# Mutating a minibinder against a TNase-like protein

The target is a TNase-like domain-containing protein from Pseudomonadota.

Target sequence: MGPKQKYPRQMLGFFSGLLGILLATTGMSSSAGCPCNYTPAKLIEVIAADTLLLQVANVEETVKVSGIRVPRLESHRVLGEAWCEAEGEKALQALDYARTLLMKASEISIDETERLASGDLLAVVYIDNVSFGQELLYKYLAIETDDTPNWCP

Starting binder sequence: SLYERLAAAYDRAYRNRDRELLREAMKAYSRYAMEVRSLPGGEEAEQGLENLKEYRKKLKELRDELRRQQ

Co-folded model of the target and the binder:
């Protein structure tokens, strides 16, 4: 019955020692046969805290970060919607933080993609296996999509 | 399992009302979400999606509570 030896003779040309070495020599393959949904991406530009220009499969895509709303830069105001200077100041903070996170990331990927009518992608964005949108939520630089904006006094 | 790690990280953050523990729970959420989205579908995947809904709400509520205490 399955004995639980962690470092026995399996180093002897079996899998445990060879697995470690072989994984190092095969490079970045993280899992064989995994039906992975994540698409690698490269940062081109941070347009807004929730709006990224990414290279995805050799195509430049404008990606909106799924599940969040961010304060709007003055240049991104929508006619007929309330906006204030405090929202703009928060938007600059969110943009700066977003740039910091994305420029430091070793890996960027997207998942749960949807093509919007505008032609943009809506996606969950991951940086080093952590949700980028959740990092903004953690810092109170974003709110969940269905929350009421509270940027203005 | 990643689900059990998420639940434990949340419980620690909740018991201690600690922002750094909250951040760790949010990271555990992301790792579990990546696992659930990689499942081929079926009952396990559906249960995983329901667990993610539950913990997204829990994490939001704790995050909001901690903001009010700051």
């Amino acid at each position: 019955m399955g004995p639980k030896q962690k470092y026995p003779r399996q180093m002897l040309g079996f899998f445990s020692g060879l697995l470690g070495i072989l994984l190092a020599t095969t490079g970045m393959s993280s899992s064989a046969g995994c039906p992975c949904n994540y698409t690698p991406a490269k940062l081109i530009e941070v347009i807004a805290a929730d709006t990224l220009l990414l290279q995805v499969a050799n195509v430049e895509e404008t990606v909106k970060v799924s599940g969040i709303r961010v304060p709007r830069l003055e240049s991104h105001r929508v006619l007929g919607e309330a906006w204030c200077e405090a929202e703009g100041e928060k938007a600059l903070q969110a943009l700066d933080y977003a740039r910091t996170l994305l420029m430091k990331a070793s890996e960027i990927s997207i998942d749960e993609t949807e093509r919007l009518a505008s032609g943009d992608l809506l996606a969950v964005v991951y940086i080093d296996n952590v949700s980028f949108g959740q990092e903004l939520l953690y810092k109170y630089l974003a709110i969940e999509t269905d929350d009421t904006p509270n940027w203005c006094p | 399992s990643l689900y059990e790690r998420l639940a434990a990280a949340y419980d620690r953050a909740y018991r201690n009302r600690d922002r750094e523990l909250l951040r760790e729970a949010m990271k555990a959420y992301s790792r579990y979400a990546m696992e659930v989205r990689s499942l081929p579908g079926g009952e396990e995947a559906e249960q995983g999606l329901e667990n993610l809904k539950e913990y997204r709400k829990k994490l939001k509520e704790l995050r909001d509570e901690l903001r009010r205490q700051q």

All structures and outcomes here are computed predictions, not measurements.

## Met34→Lys

Problem: Met34, in the binder's second helix, packs against the target's Tyr38, Tyr126 and Asn129, and its backbone hydrogen-bonds to Tyr38. Does Met34→Lys enhance predicted affinity over the incumbent, the best design so far, which here is the starting binder?

Solution: No, predicted affinity is diminished. Lysine still lies against both tyrosines but loses Asn129 and the hydrogen bond, so it probably fits this site less completely.

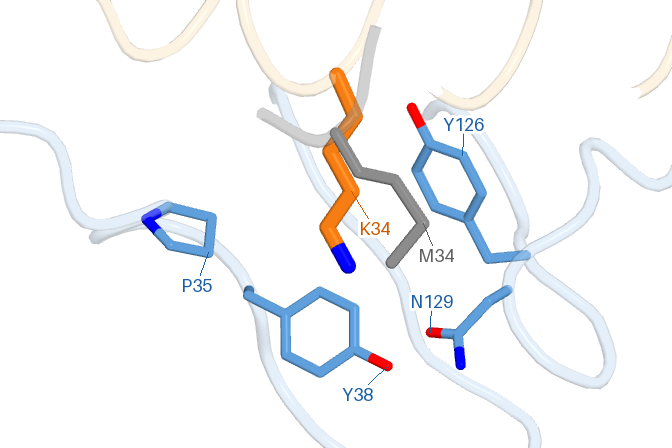
Met34→Lys near the target's Tyr38, Tyr126 and Asn129, with the old side chain gray, the new one orange and target residues blue. Each close-up shows one of several predicted models, with close polar atoms joined by dashes; only those that persist from model to model count as bonds in the text.

## Met34→Asp

Problem: Met34→Asp puts a short, acidic side chain where methionine meets the target's two tyrosines and Asn129. What is the expected effect on binding?

Solution: It is likely much impaired, and no reliable complex emerges. Aspartate is probably too short to cover the rings, and its charge would be costly to bury.

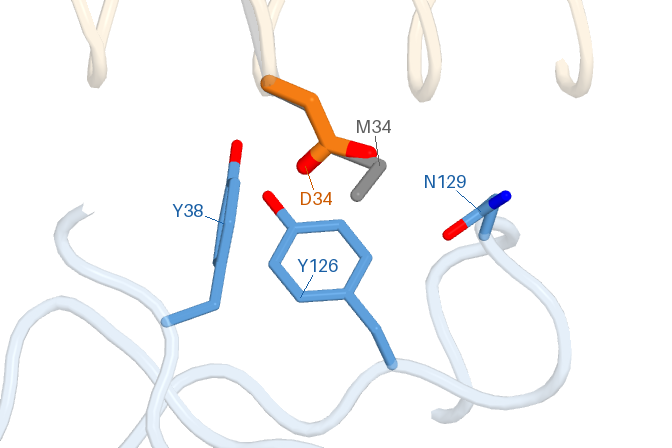
Met34→Asp overlaid on the incumbent's pose, with the target's Tyr38, Tyr126 and Asn129.

## Arg67→Phe

Problem: Arg67, in the binder's third helix, rests on the target's Tyr140 and hydrogen-bonds to it through the backbone. It also lies near the like charge of the target's Lys90. Is Arg67→Phe predicted to be better, worse or a tie?

Solution: Far worse, with no dependable placement of the binder. Removing a possible repulsion is not enough, perhaps because a rigid ring cannot settle against Tyr140 as a flexible chain does.

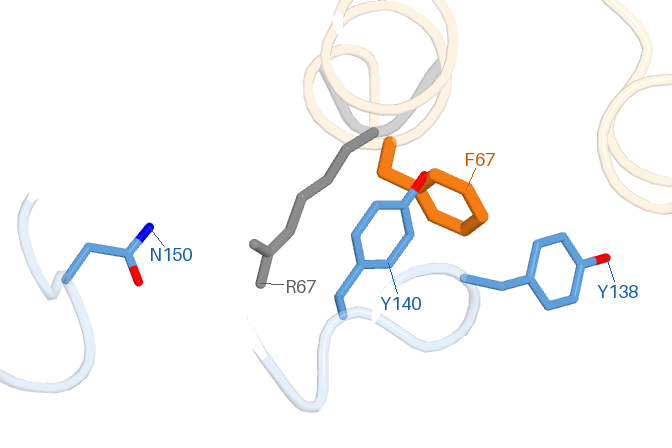
Arg67→Phe superimposed on the incumbent's pose, near the target's Tyr138, Tyr140 and Asn150.

## Leu22→Ile

Problem: Leu22, in the binder's second helix, leans on Tyr138 in a target helix. Does predicted binding rise after Leu22→Ile?

Solution: No, it falls sharply. The binder adopts a different pose, in which Ile22 has no consistent contact with the target. Isoleucine is the same size as leucine but branches at the beta carbon, next to the backbone, which may disturb the packing of this helix.

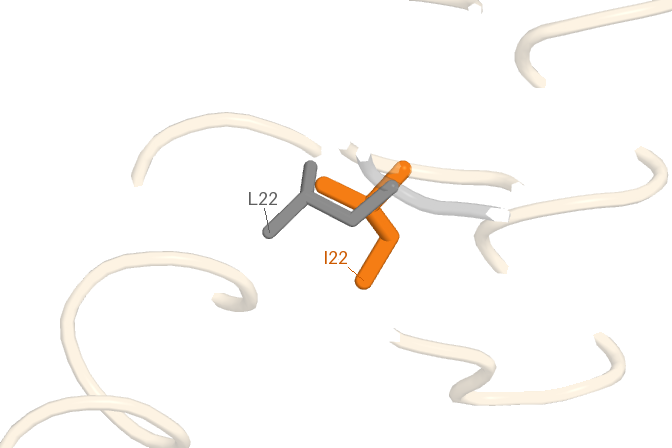
Leu22→Ile with the old binder laid onto the new pose, where no target residue is near enough to draw.

## Leu66→Gln

Problem: Leu66, in the binder's third helix, only grazes the target's Tyr140. Could Leu66→Gln boost modelled binding?

Solution: No, it likely reduces binding greatly, leaving the pose uncertain. So light a contact does not explain this. The leucine may help hold the binder's own helices together, a job for which polar glutamine is less suited.

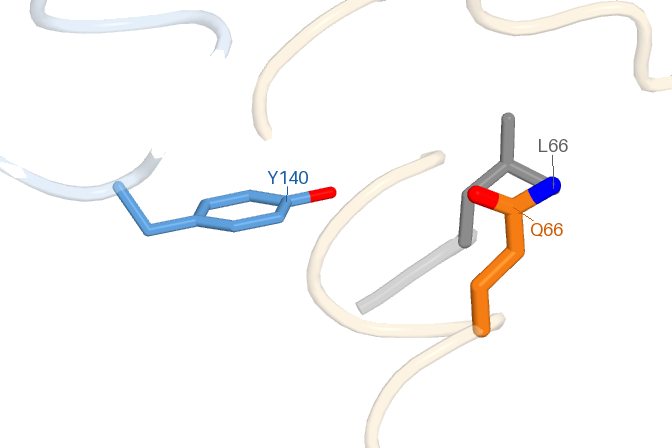
Leu66→Gln placed on the incumbent's pose beside the target's Tyr140.

## Arg31→Gln

Problem: Arg31, in the binder's second helix, brushes Asn129 in a target loop. With Arg31→Gln, is predicted binding tightened or loosened?

Solution: Seemingly neither, and the incumbent stays. Glutamine makes the same faint contact, suggesting that the positive charge contributes little here.

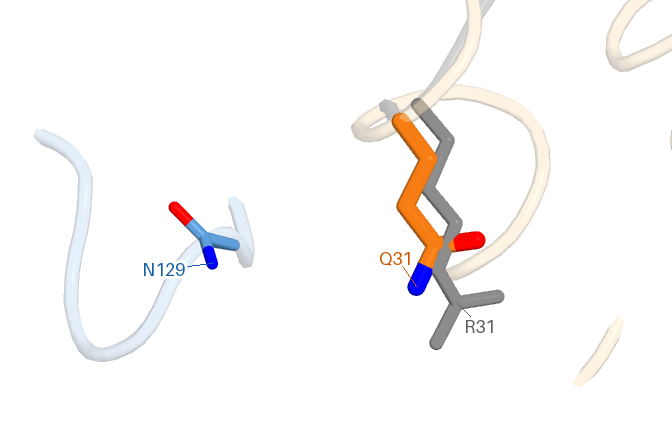
Arg31→Gln next to the target's Asn129.

## Arg19→Gln and Met34→Arg

Problem: The binder's Arg19 packs against the target's Tyr138, bonds to it through the backbone and hydrogen-bonds to Tyr140. Met34 sits on the target's Tyr38, Tyr126 and Asn129. Do Arg19→Gln and Met34→Arg together enhance predicted affinity?

Solution: No, it is predicted to diminish. Gln19 keeps both hydrogen bonds but loses the packing. Arg34 covers both tyrosines and hydrogen-bonds to Asn129, though its backbone bond to Tyr38 is absent. Less contact with Tyr138 could be the cost, but this variant cannot separate the two mutations.

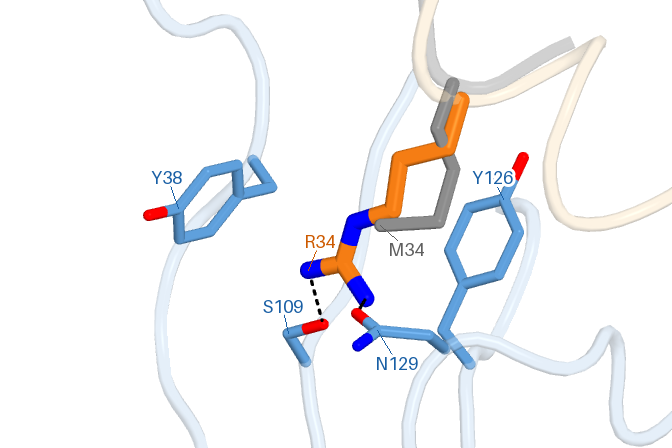
The Met34→Arg mutation of this pair, with the target's Tyr38, Ser109, Tyr126 and Asn129.

## Met34→Pro

Problem: Met34→Pro replaces the binder side chain spanning the target's Tyr38, Tyr126 and Asn129 with a compact ring. What binding outcome is expected?

Solution: Binding is likely severely impaired, and the binder finds no convincing position. Proline lacks the amide hydrogen that a helix needs and has little reach, so it probably harms both helix and contact.

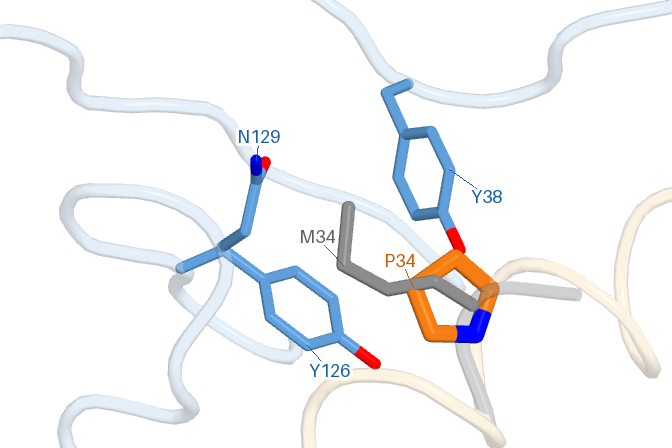
Met34→Pro overlaid on the incumbent's pose, near the target's Tyr38, Tyr126 and Asn129.

## Glu20→Phe and Arg67→Lys

Problem: The binder's Glu20, in the second helix, just reaches the target's Tyr138. Arg67 lies on the target's Tyr140, close to Lys90. Are Glu20→Phe and Arg67→Lys together predicted to be better, worse or a tie?

Solution: Better, and both mutations enter the new incumbent. Phe20 still only skims Tyr138. Lys67 preserves the packing and backbone bond to Tyr140 without the close approach to Lys90, and the binder's Arg19 gains a hydrogen bond to the backbone of Tyr138. Less repulsion and that extra bond may both help, but neither mutation can be credited alone.

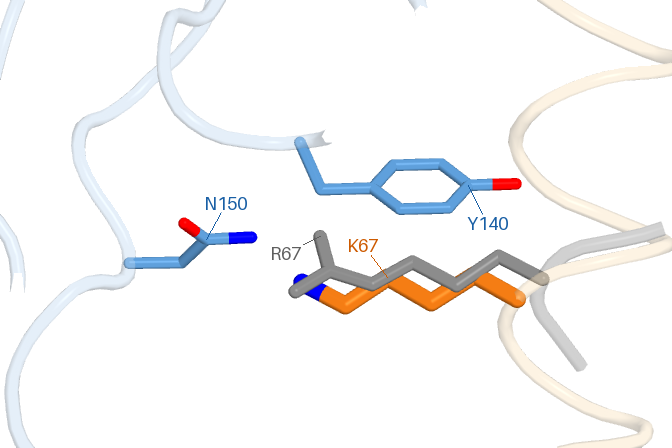
The Arg67→Lys mutation of this pair, beside the target's Tyr140 and Asn150.

## Arg63→Leu

Problem: Arg63, in the binder's third helix, packs against the target's Leu137 and Tyr140, makes a backbone hydrogen bond to Tyr140 and forms a salt bridge with Glu144. Does predicted binding rise after Arg63→Leu?

Solution: No, it drops steeply, and no trustworthy pose remains. Leucine offers a hydrophobic surface but cannot pair with Glu144. The site appears to need both arginine's long stem and its charged tip.

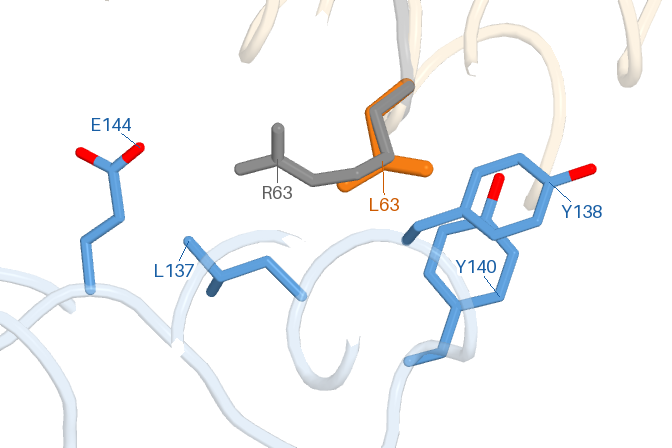
Arg63→Leu set on the incumbent's pose, with the target's Leu137, Tyr138, Tyr140 and Glu144.

## Leu22→Thr

Problem: Leu22→Thr puts a smaller, polar residue where the binder's leucine meets the target's Tyr138. Could this boost modelled binding?

Solution: No, it likely weakens binding greatly, and the complex is poorly defined. Threonine shares isoleucine's beta branch and has less hydrophobic surface, which suggests that leucine's shape matters.

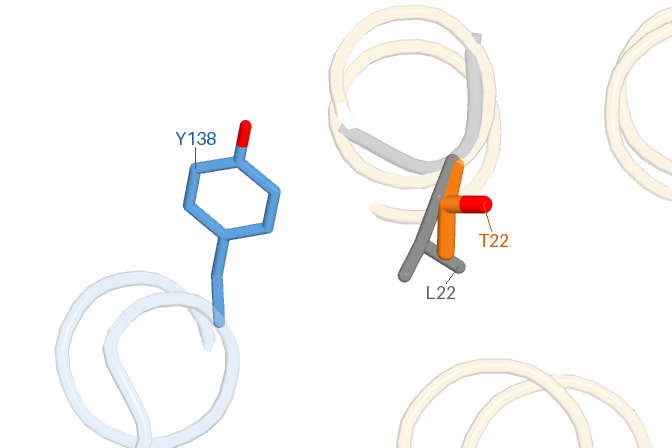
Leu22→Thr superimposed on the incumbent's pose by the target's Tyr138.

## Lys27→Arg

Problem: Lys27, in the binder's second helix, rests against Val130 in a target loop. With Lys27→Arg, is predicted binding tightened or loosened?

Solution: Tightened, by the look of it, and this variant becomes the incumbent. Arginine keeps the Val130 contact and adds a salt bridge to the target's Glu135, probably thanks to its longer reach and broader charged group. The binder's Arg23 also gains a hydrogen bond to the target's Tyr97, and Met26 now packs against the target's Leu137.

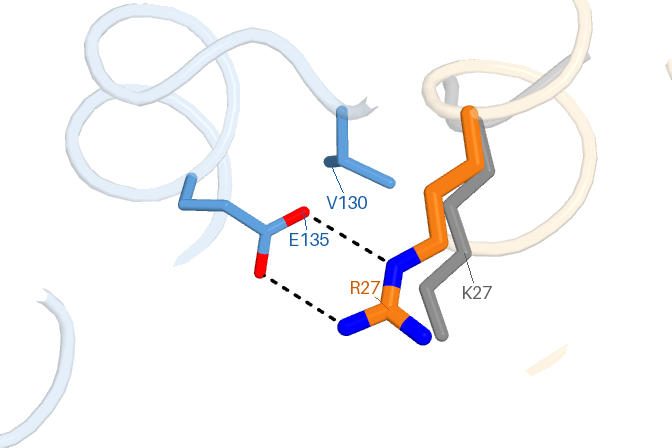
Lys27→Arg with the target's Val130 and Glu135.

## Arg19→Tyr and Leu22→Val

Problem: The binder's Arg19 now packs against and hydrogen-bonds to the target's Tyr138 and Tyr140, while Leu22 touches Tyr138 only lightly. Do Arg19→Tyr and Leu22→Val together enhance predicted affinity?

Solution: No, predicted affinity is greatly diminished, with no credible docking. Tyrosine may be unable to reproduce arginine's hydrogen bonds, and valine is another beta-branched residue at position 22. Either could be responsible.

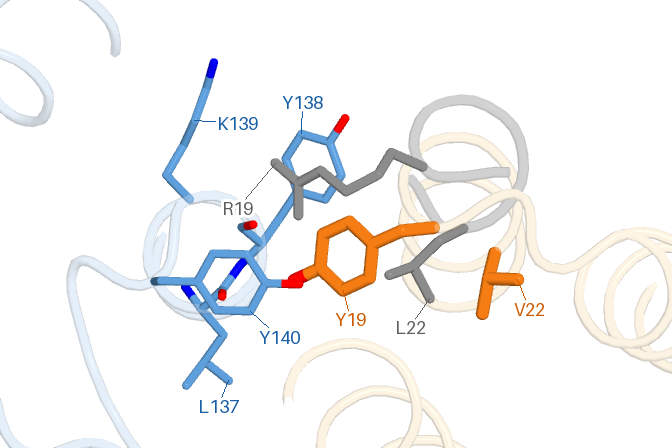
Arg19→Tyr and Leu22→Val laid onto the incumbent's pose, near the target's Leu137, Tyr138, Lys139 and Tyr140.

## Ala33→Glu

Problem: Ala33, in the binder's second helix, makes marginal contact with Tyr126 on a target strand. What is the expected effect of Ala33→Glu on binding?

Solution: It is likely improved, and Glu33 is carried into the incumbent. Glutamate reaches far enough to hydrogen-bond to Tyr126, whose hydroxyl is a natural partner for a carboxylate. This seems to outweigh a loss nearby, where the binder's Arg37 gives up its packing and salt bridge with the target's Glu112.

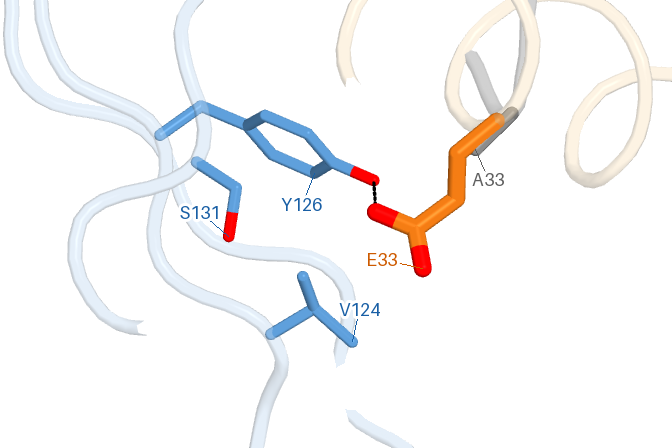
Ala33→Glu among the target's Val124, Tyr126 and Ser131.

## Ser30→Asn and Arg63→Leu

Problem: The binder's Ser30 nestles against the target's Val130 and Ser131, hydrogen-bonding to the latter's backbone. Arg63 packs against and hydrogen-bonds to the target's Leu137 and Tyr140, and pairs with Glu144. Are Ser30→Asn and Arg63→Leu together predicted to be better, worse or a tie?

Solution: Far worse, without a reliable pose. Arg63→Leu alone had a similar effect earlier and could account for this. Asparagine might crowd the target's loop, but its own effect is unknown.

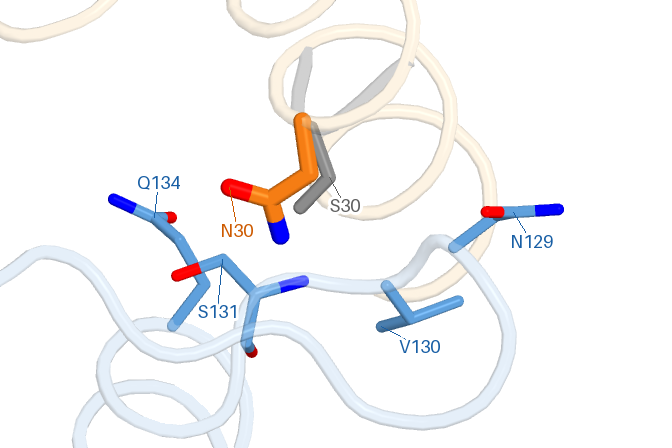
The Ser30→Asn mutation of this pair on the incumbent's pose, with the target's Asn129, Val130, Ser131 and Gln134.

## Met34→Arg

Problem: In the incumbent, Met34 still packs against the target's Tyr38, Tyr126 and Asn129. Does predicted binding rise after Met34→Arg alone?

Solution: No, it stays about flat, so methionine remains. Arginine covers both tyrosines, hydrogen-bonds to Asn129 and makes a backbone bond to Tyr38. The binder's Arg37 and Lys60 add packing against the target's Val124 and Asp147, respectively. A positive charge thus seems acceptable if the side chain engages all three partners, as lysine did not. This casts suspicion on Arg19→Gln in the earlier pair, although the incumbent has since changed.

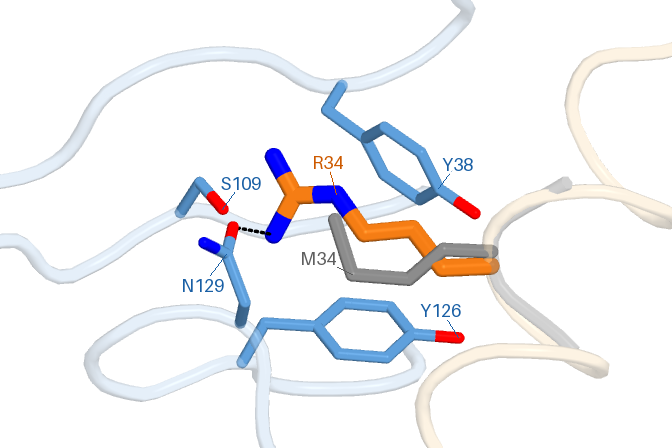
Met34→Arg with the target's Tyr38, Ser109, Tyr126 and Asn129.

## Lys60→Glu and Lys67→Ser

Problem: In the binder's third helix, Lys60 lies against the target's Glu144 and forms a salt bridge with Asp147. Lys67 rests on the target's Tyr140 and bonds to it through the backbone. Could Lys60→Glu and Lys67→Ser together boost modelled binding?

Solution: No, they likely cut it sharply, and the binder's placement becomes doubtful. Glu60 would face two acidic residues, and Ser67 is probably too short to cover Tyr140. Their separate shares cannot be told.

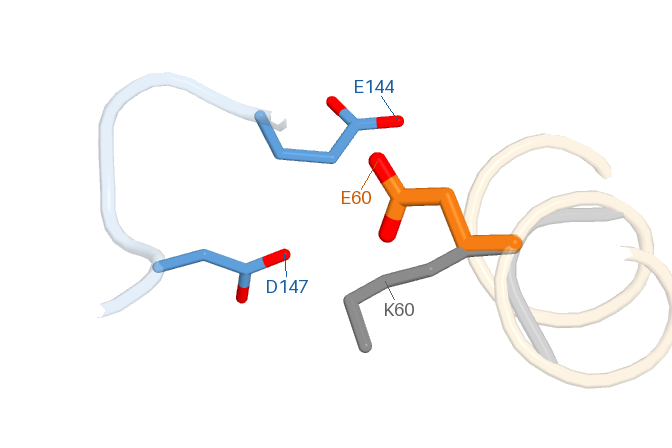
The Lys60→Glu mutation of this pair, overlaid on the incumbent's pose near the target's Glu144 and Asp147.

## Arg23→Ala

Problem: Arg23, in the binder's second helix, hydrogen-bonds to the target's Tyr97, forms a salt bridge with Glu135 and packs against Tyr138. With Arg23→Ala, is predicted binding tightened or loosened?

Solution: Much loosened, by the look of it. Alanine keeps contact with Tyr138 but loses both polar interactions, which probably anchor this helix. The binder's Arg37 also loses its backbone bond to the target's Asn37, and new packing of Lys60 against the target's Asp147 does not compensate.

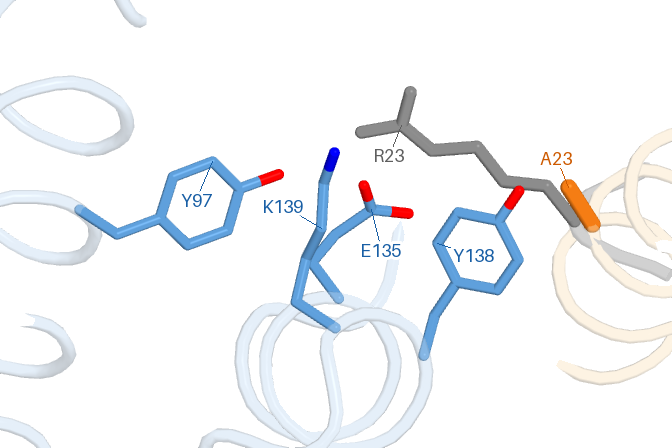
Arg23→Ala near the target's Tyr97, Glu135, Tyr138 and Lys139.

## The final design and what the target wants

The best design overall carries Glu20→Phe, Lys27→Arg, Ala33→Glu and Arg67→Lys. It is predicted to bind far better than the starting binder, with a confidently modelled interface.

Final binder sequence: SLYERLAAAYDRAYRNRDRFLLREAMRAYSRYEMEVRSLPGGEEAEQGLENLKEYRKKLKELRDELKRQQ

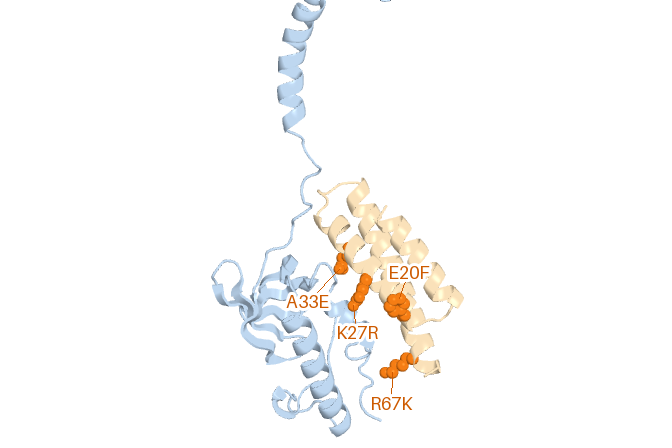
The whole final complex, with the target pale blue, the binder pale orange and side chains that differ from the start as orange spheres.

The predictions favor a binder whose second helix covers the target's Tyr138 with Arg19, Leu22, Arg23 and Met26, while arginines at 23 and 27 pair with the target's Glu135. Further along, they favor a hydrogen-bond acceptor such as Glu33 for the target's Tyr126, and a long side chain at 34, methionine or arginine, spanning the target's Tyr38, Tyr126 and Asn129. The binder's Tyr29, Ser30 and Arg37 also make contacts, though none is tested alone.

On the third helix, the predictions favor long, basic side chains. Arg56, Lys60 and Arg63 meet the target's acidic Glu144 and Asp147, while Arg63 and Lys67 lie against its Tyr140. Of these, only position 63 has its basic residue shown to matter alongside a salt bridge by a single mutation.

The predictions argue against beta-branched residues at binder position 22, alanine at 23, lysine, aspartate or proline at 34, leucine at 63, glutamine at 66 and phenylalanine at 67. An acid at 60 is also suspect, though seen only in a pair. Light contact is no guarantee that a position is free to change: Arg31 tolerates glutamine in these predictions, whereas Leu66 does not.